# A nanobody against a Mucilaginibacter VCBS repeat protein

The target is a VCBS repeat-containing protein from Mucilaginibacter, possibly a single domain of it.

Target sequence: MPQWFLESFKKHHLNDRYEIKPYLKPGFLQADFNGDGVIDIAVPVTENKTHKGGILLIHGNTGEWFVFGAGTNFGNGSDNFLNWLKKWKLYRDKVVYETTFDKDDNITGSRTVKLKRPGIELLMLENIAPDPVAVICWNGKKYIWIHQGE

Its binding site is mostly loops, including Asn73–Asp79, Asp104–Ile107, Asn127–Asp131 and Gln148–Glu150, with strand residues such as Phe101, Val133 and His147. The binder is a 125-residue nanobody, numbered sequentially rather than by an antibody scheme.

Starting design, the initial lead: QVQLVESGGGSVQAGGSLRLSCAASGRTDNIFRMAWFRQAPGKERENVAVIKEISGKTYYAESVKGRFTISRDNAKNTVYLQMNSLKPEDTAVYYCAAIAYVKNPNGGYDLEVYWGQGTQVTVSS

Co-folded model of the target and the binder:
Amino acid sequence: MPQWFLESFKKHHLNDRYEIKPYLKPGFLQADFNGDGVIDIAVPVTENKTHKGGILLIHGNTGEWFVFGAGTNFGNGSDNFLNWLKKWKLYRDKVVYETTFDKDDNITGSRTVKLKRPGIELLMLENIAPDPVAVICWNGKKYIWIHQGE
Amino acid sequence: QVQLVESGGGSVQAGGSLRLSCAASGRTDNIFRMAWFRQAPGKERENVAVIKEISGKTYYAESVKGRFTISRDNAKNTVYLQMNSLKPEDTAVYYCAAIAYVKNPNGGYDLEVYWGQGTQVTVSS
């Protein structure tokens, strides 16, 4: 774990709310997630109050931080990743296909999403199909949850 | 919510065949994958086969490829696992699973896994 991440974690008082918990392998991911040329780090965490699991990501250049799950609702993802999340890895392909829904929440197909930056692939215990469950990535303004599976 | 009931388990000699069924009731239109898992005594639960709901594409664990076939009958809301050329190492409790998108309070979708109760398959040598 790079020292700058631990320093940023303490500087932002994130240890008051979250605990770094190595419930995923590898224990952290690093890439230029926001595309600014500086390595960013994502780490599995639990929320101290609820013990709900999620991911903390800190941008290496700015120190801006983001939490996915761990008691925080994030896009279309749950607030507790420990209920289903088994594996994770970097996603480096330039194209991903997002599951689409109608107004009654029926699955209708998929659409093409182009990626300019690496993302985080999330996998559940069902994992012999080639697609992840979701990809988290930066869209230029915020992190988004891209549903996978179809 | 979906409910899953497995059936078709039992005892068979090595080289034999069994067909497992998984009947789905309740909401099924938010399911994007159906899967079979198995758990042998003292081992971790493992994914055996997957069928994608929209495309119909199927995927298999290497240990069962060529011997097991997952299929779906949409008219009956039932998923099957045809198990041929059974081996003693296929002995396990077999579980049906549905992986669904469920609307969350924020207007997005949570990913939920629903399990059946399991059915025992025993393959004697």

All structures and changes in binding here are predicted, not measured. Substitutions are always in the binder, and the residues they contact belong to the target.

## CDR1 and the facing loops

Q: Binder Asp29 rests against target Asn106, and Ile31 grazes Ile107. Is changing aspartate 29 to tyrosine and isoleucine 31 to phenylalanine likely to strengthen binding?

A: No, it probably weakens it, and the starting design stays. The candidate cannot be placed reliably on the target. Two aromatic rings may be too bulky for this edge.

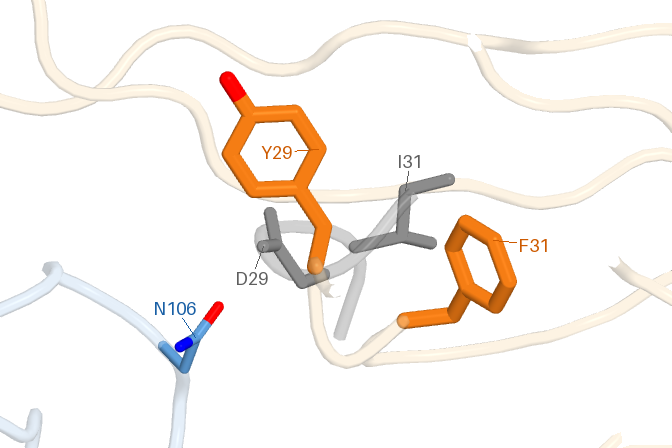
Aspartate 29 to tyrosine and isoleucine 31 to phenylalanine near target Asn106, with old side chains gray, new ones orange and target residues blue. In every panel, a dashed line is a polar contact in that particular model; some don't hold up in repeat predictions, and the text doesn't count them.

Q: Binder Arg33 hydrogen-bonds to the Asp131 backbone, while Gly108 skims Gly75 and Asn76. Is arginine 33 to tyrosine with glycine 108 to glutamine a stronger binder, a weaker one, or no change?

A: A much weaker binder in the prediction, so it is dropped. Its position is uncertain, but removing a positive charge beside an aspartate could hurt, as could crowding the glycine's space.

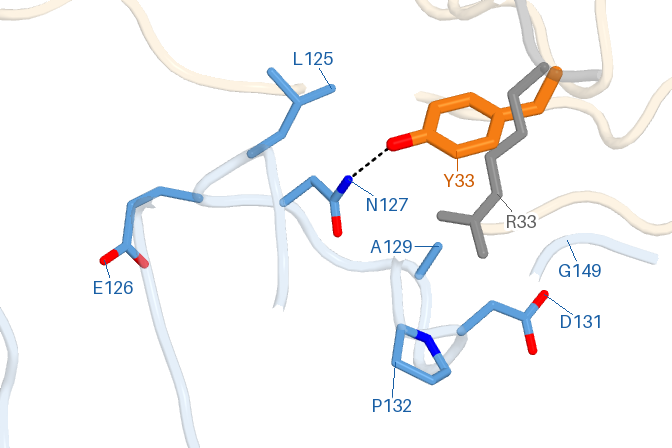
Arginine 33 to tyrosine, near target Ala129, Asp131 and Pro132.

## CDR2 and CDR3 on acidic and nonpolar patches

Q: Binder Lys103 forms a salt bridge with Asp105. Tyr109 hydrogen-bonds to that aspartate and lies against Asn76, Phe101 and His147. Can you tell whether lysine 103 to arginine plus tyrosine 109 to arginine damages the interface?

A: Yes, binding likely suffers, and the current lead stands. No dependable pose emerges. Arginine keeps the charge at 103, but may be a poor fit against the rings facing 109.

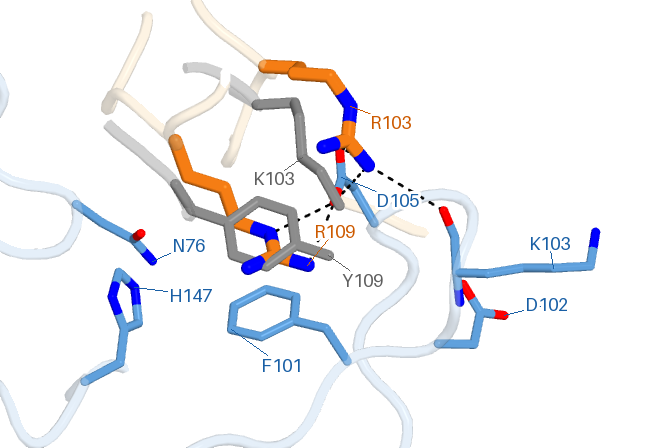
Tyrosine 109 to arginine and lysine 103 to arginine, near target Phe101, Asp105 and His147.

Q: Binder Val50 sits on Ile128, and Ser55 makes a backbone hydrogen bond to Glu150. Does valine 50 to aspartate with serine 55 to lysine gain or lose affinity?

A: It is predicted to lose affinity and is set aside. The complex is unresolved, though pressing a carboxylate against nonpolar Ile128 is plausibly costly.

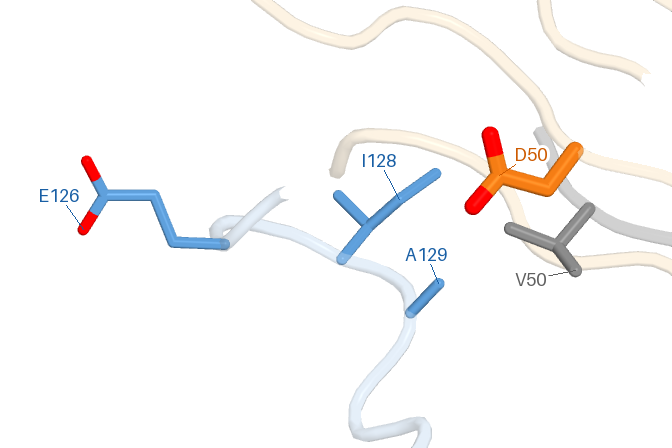
Valine 50 to aspartate, near target Glu126, Ile128 and Ala129.

Q: Binder Ile99 and Leu111 both touch Met124, and Leu111 also meets Val133. Should I prioritize isoleucine 99 to glutamine with leucine 111 to proline?

A: Yes, predicted binding rises sharply, and this becomes the current lead. Both positions keep those contacts, and Pro111 adds Trp84. Binder Phe32 also reaches Val133. Proline may stiffen CDR3 while presenting a compact nonpolar ring, though either substitution could contribute.

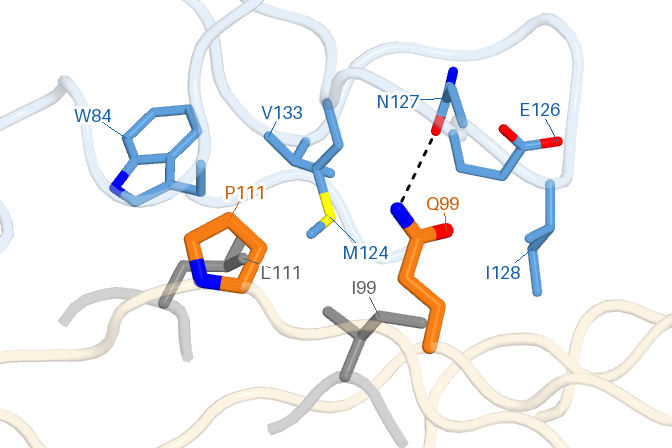
Leucine 111 to proline and isoleucine 99 to glutamine, near target Trp84, Met124 and Val133.

Q: Consider aspartate 29 to glycine, isoleucine 54 to leucine, lysine 103 to arginine and tyrosine 109 to leucine. Asp29 touches target Asn106, and Ile54 touches Ile107, Gly109 and Gly149. Lys103 and Tyr109 both bond to Asp105, with Tyr109 also on Phe101 and His147. Is binding raised, lowered or preserved?

A: Raised greatly in the model, and all four carry forward. Gly29 makes a backbone-to-backbone hydrogen bond with Ile107, and Leu54 trades Gly149 for Glu150. Arg103 keeps the salt bridge and adds a hydrogen bond to Asn76. Leu109 loses the hydroxyl's bond but still covers both rings. Glycine may let the backbones approach, but the credit cannot be divided.

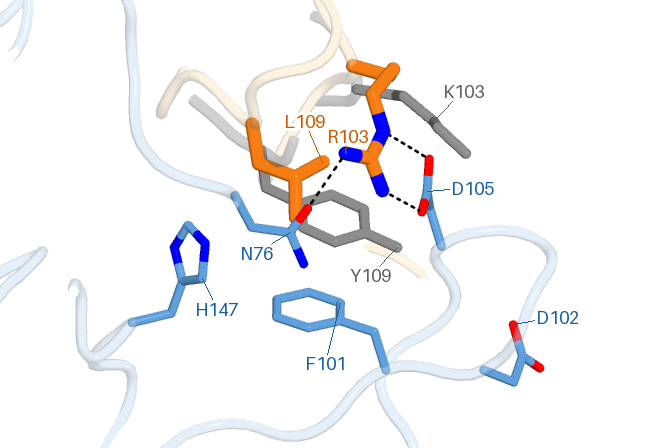
Tyrosine 109 to leucine and lysine 103 to arginine, near target Asn76, Phe101, Asp105 and His147.

## Around the target's C-terminal stretch

Q: Binder Lys52 bonds to the Glu150 backbone, and Tyr101 lies against Phe101, His147 and Gln148. Arg103 pairs with Asp105, and Gly108 brushes the Asn76 loop. Are lysine 52 to arginine, tyrosine 101 to isoleucine, arginine 103 to asparagine and glycine 108 to tyrosine together likely to strengthen binding?

A: No, they probably weaken it greatly, and none is kept. There is no trustworthy pose to inspect. Losing both an aromatic contact and a salt bridge is a plausible cause.

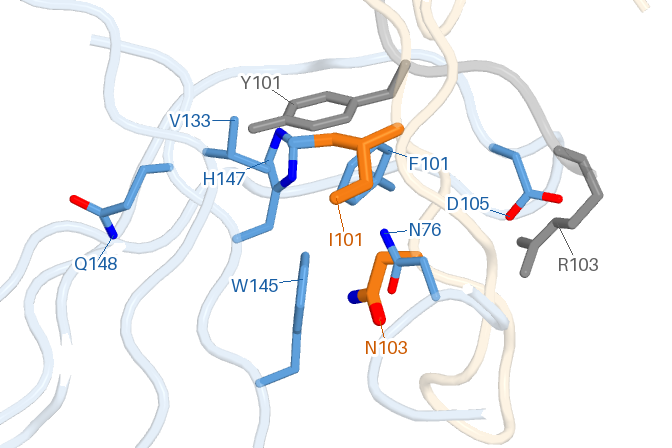
Tyrosine 101 to isoleucine and arginine 103 to asparagine, near target Phe101, Asp105 and His147.

Q: Binder Gly29 pairs with the Ile107 backbone, and Lys52 lies along Glu150. Where does glycine 29 to glutamine with lysine 52 to serine fall: stronger, weaker or unchanged?

A: Far weaker, by prediction, so the current lead remains. Gln29 keeps the backbone bond and adds one to target Asn106. Ser52 bonds to the Gly149 backbone but leaves Glu150, perhaps being too short. Binder Arg27 and Arg103 also lose hydrogen bonds.

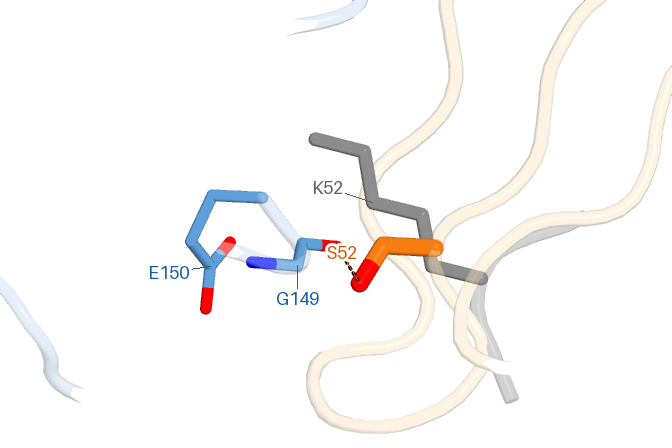
Lysine 52 to serine, near target Gly149 and Glu150.

Q: Binder Tyr101 meets Phe101 and His147 and bonds to the Val133 and Gln148 backbones. Asp110 bonds to Ser78, close to like-charged Asp79. Gly107 grazes Asn73 and Asn76, and Glu112 grazes Met124. Do tyrosine 101 to lysine, glycine 107 to leucine, aspartate 110 to tryptophan and glutamate 112 to isoleucine damage the interface?

A: Yes, binding likely suffers badly, and the candidate is discarded. It finds no clear placement. Losing the ring at 101 may again matter, though the added bulk could also distort CDR3.

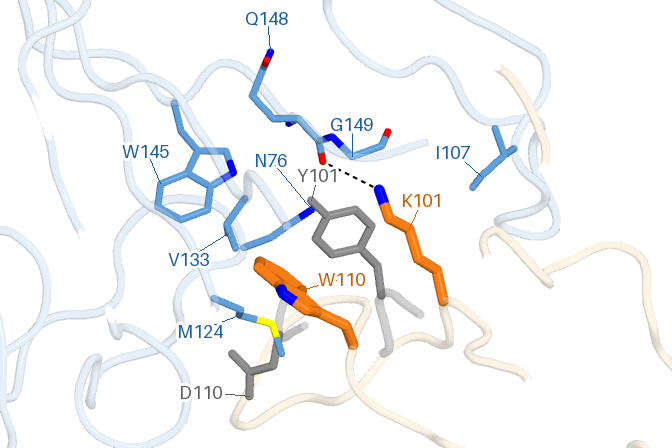
Tyrosine 101 to lysine and aspartate 110 to tryptophan, near target Asn76, Val133 and Gln148.

Q: Binder Lys52 contacts Glu150, and Leu109 covers Phe101, Asp105 and His147. Does lysine 52 to histidine with leucine 109 to isoleucine gain or lose affinity?

A: It loses a great deal of predicted affinity and is not kept. His52 still touches Glu150 but bonds to the Gly149 backbone. Ile109 slips off Phe101 and Asp105, and binder Arg33 loses its salt bridge to Asp131. Branching nearer the backbone may spoil the fit at 109.

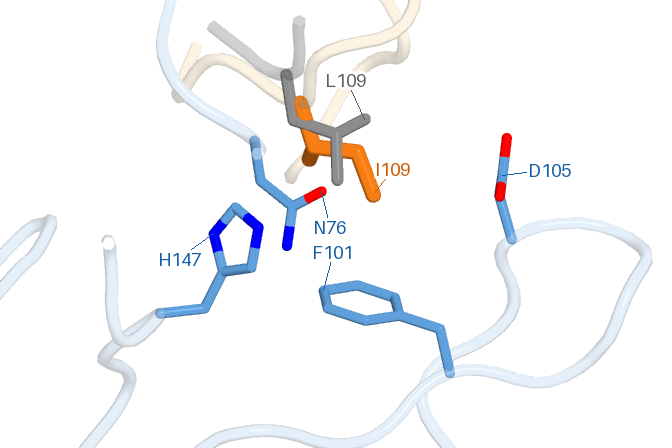
Leucine 109 to isoleucine, near target Phe101, Asp105 and His147.

Q: Binder Asn30 only brushes the Asp105–Ile107 stretch, while Lys52 bonds to the Glu150 backbone. Should I prioritize asparagine 30 to tyrosine with lysine 52 to leucine?

A: No, predicted binding falls, and the current lead holds. Tyr30 bonds to the Asp104 backbone and rests on Asp105 and Asn106, but binder Arg27 loses its bonds to those two. Leu52 touches Glu150 without hydrogen bonding, which may suit this polar spot poorly.

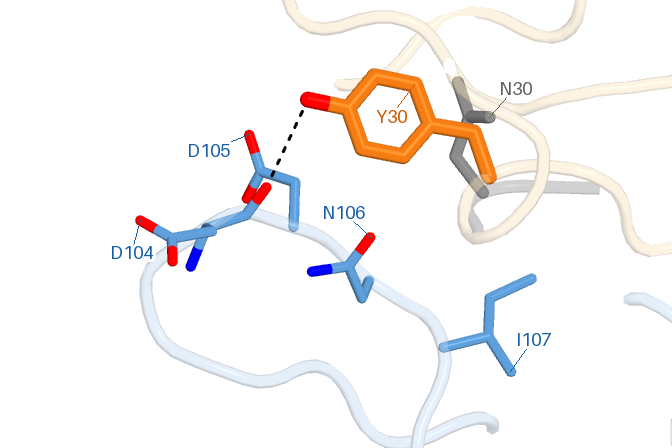
Asparagine 30 to tyrosine, near target Asp104, Asp105 and Asn106.

Q: Binder Arg33 salt-bridges Asp131 and bonds to the Pro132 backbone, and Lys52 contacts Glu150. Consider arginine 33 to serine with lysine 52 to tyrosine. Does it raise, lower or preserve binding?

A: It is expected to lower it, so the pair is dropped. Tyr52 lies on Ala129 and Glu150 and bonds to Asp131 and the Pro130 backbone. Ser33 makes no lasting contact, so the lost salt bridge is the likelier cause.

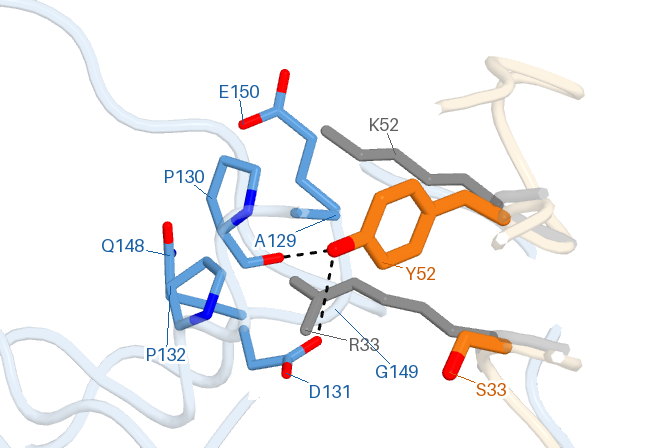
Lysine 52 to tyrosine and arginine 33 to serine, near target Pro130, Asp131 and Glu150.

Q: Binder Lys52 meets Glu150, and Tyr101 meets Phe101, His147 and Gln148. Is lysine 52 to tyrosine with tyrosine 101 to tryptophan likely to strengthen binding?

A: Yes, likely, and this becomes the current lead. Tyr52 spans Ala129, Gly149 and Glu150 and bonds to the Pro130 backbone. Trp101 gives up the tyrosine's hydrogen bonds but covers Phe101, Val133, His147 and Gly149. Its broader ring may fill this patch better.

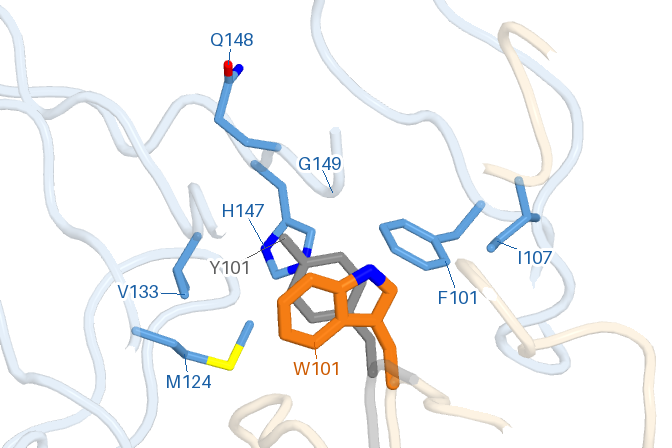
Tyrosine 101 to tryptophan, near target Phe101, Val133, His147 and Gly149.

## The Asn73–Asp79 loop and the CDR2 face

Q: Binder Asn106 bonds to Asn73 and Asp79, and Gly108 skims the same loop. Is asparagine 106 to serine with glycine 108 to threonine stronger, weaker or unchanged?

A: Weaker, as modelled, and it goes no further. Ser106 bonds to Asn73 but loses Asp79. Thr108 presses on Asn73 and Asn76–Ser78, while binder Arg103 and Asp110 lose bonds to Asn76 and Trp84. The extra packing may disturb this polar network.

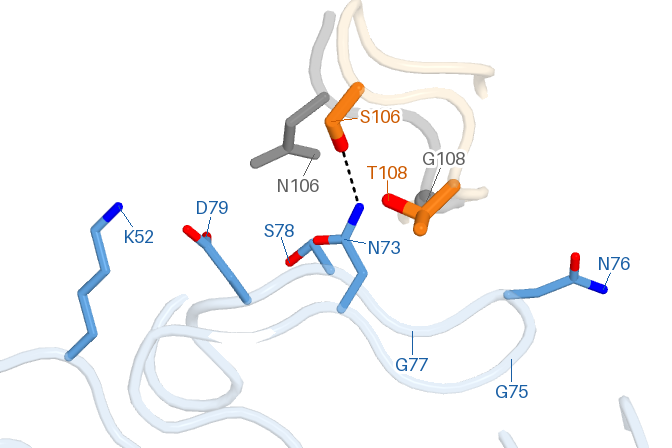
Glycine 108 to threonine and asparagine 106 to serine, near target Asn73, Asn76 and Asp79.

Q: Binder Met34 has no stable target contact, and Tyr52 spans Ala129, Pro130, Gly149 and Glu150. Does methionine 34 to valine with tyrosine 52 to lysine damage the interface?

A: No, binding likely holds about level, and the current lead is retained. Val34 also stays off the target, while Lys52 bonds to the Pro130, Gly149 and Glu150 backbones. With lysine and tyrosine apparently interchangeable, Trp101 probably supplies the earlier gain.

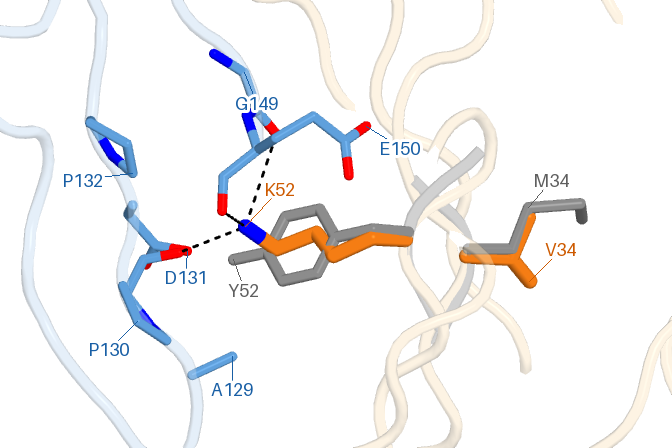
Tyrosine 52 to lysine and methionine 34 to valine, near target Pro130, Gly149 and Glu150.

## What the target wants

The best design carries Gly29, Tyr52, Leu54, Gln99, Trp101, Arg103, Leu109 and Pro111. It is predicted to bind far better than the start, with a confidently modelled interface.

Final sequence: QVQLVESGGGSVQAGGSLRLSCAASGRTGNIFRMAWFRQAPGKERENVAVIYELSGKTYYAESVKGRFTISRDNAKNTVYLQMNSLKPEDTAVYYCAAQAWVRNPNGGLDPEVYWGQGTQVTVSS

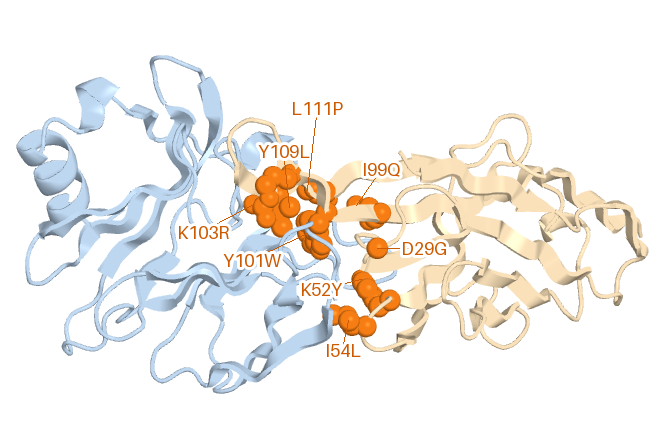
The final complex, with the target pale blue, the binder pale orange and side chains that differ from the start as orange spheres.

The predictions favor a large aromatic at binder position 101 and leucine at 109, both against target Phe101 and His147. They also favor nonpolar side chains at 50 on Ile128, at 54 on Ile107, and at 111, where proline meets Trp84 and Met124.

Around these, the favored design sets Arg33 against target Asp131 and Arg103 against Asp105, while binder Asn106 and Asp110 hydrogen-bond to the Asn73–Asp79 loop. Position 52 suits a long hydrogen-bond donor, either lysine or tyrosine, and positions 29 and 108 do best as glycine.

Since substitutions come in groups, each preference is an inference. The predictions argue against removing those positive charges or the ring at 101, placing charge at 50 or 109, putting serine, histidine or leucine at 52, and crowding the glycine positions.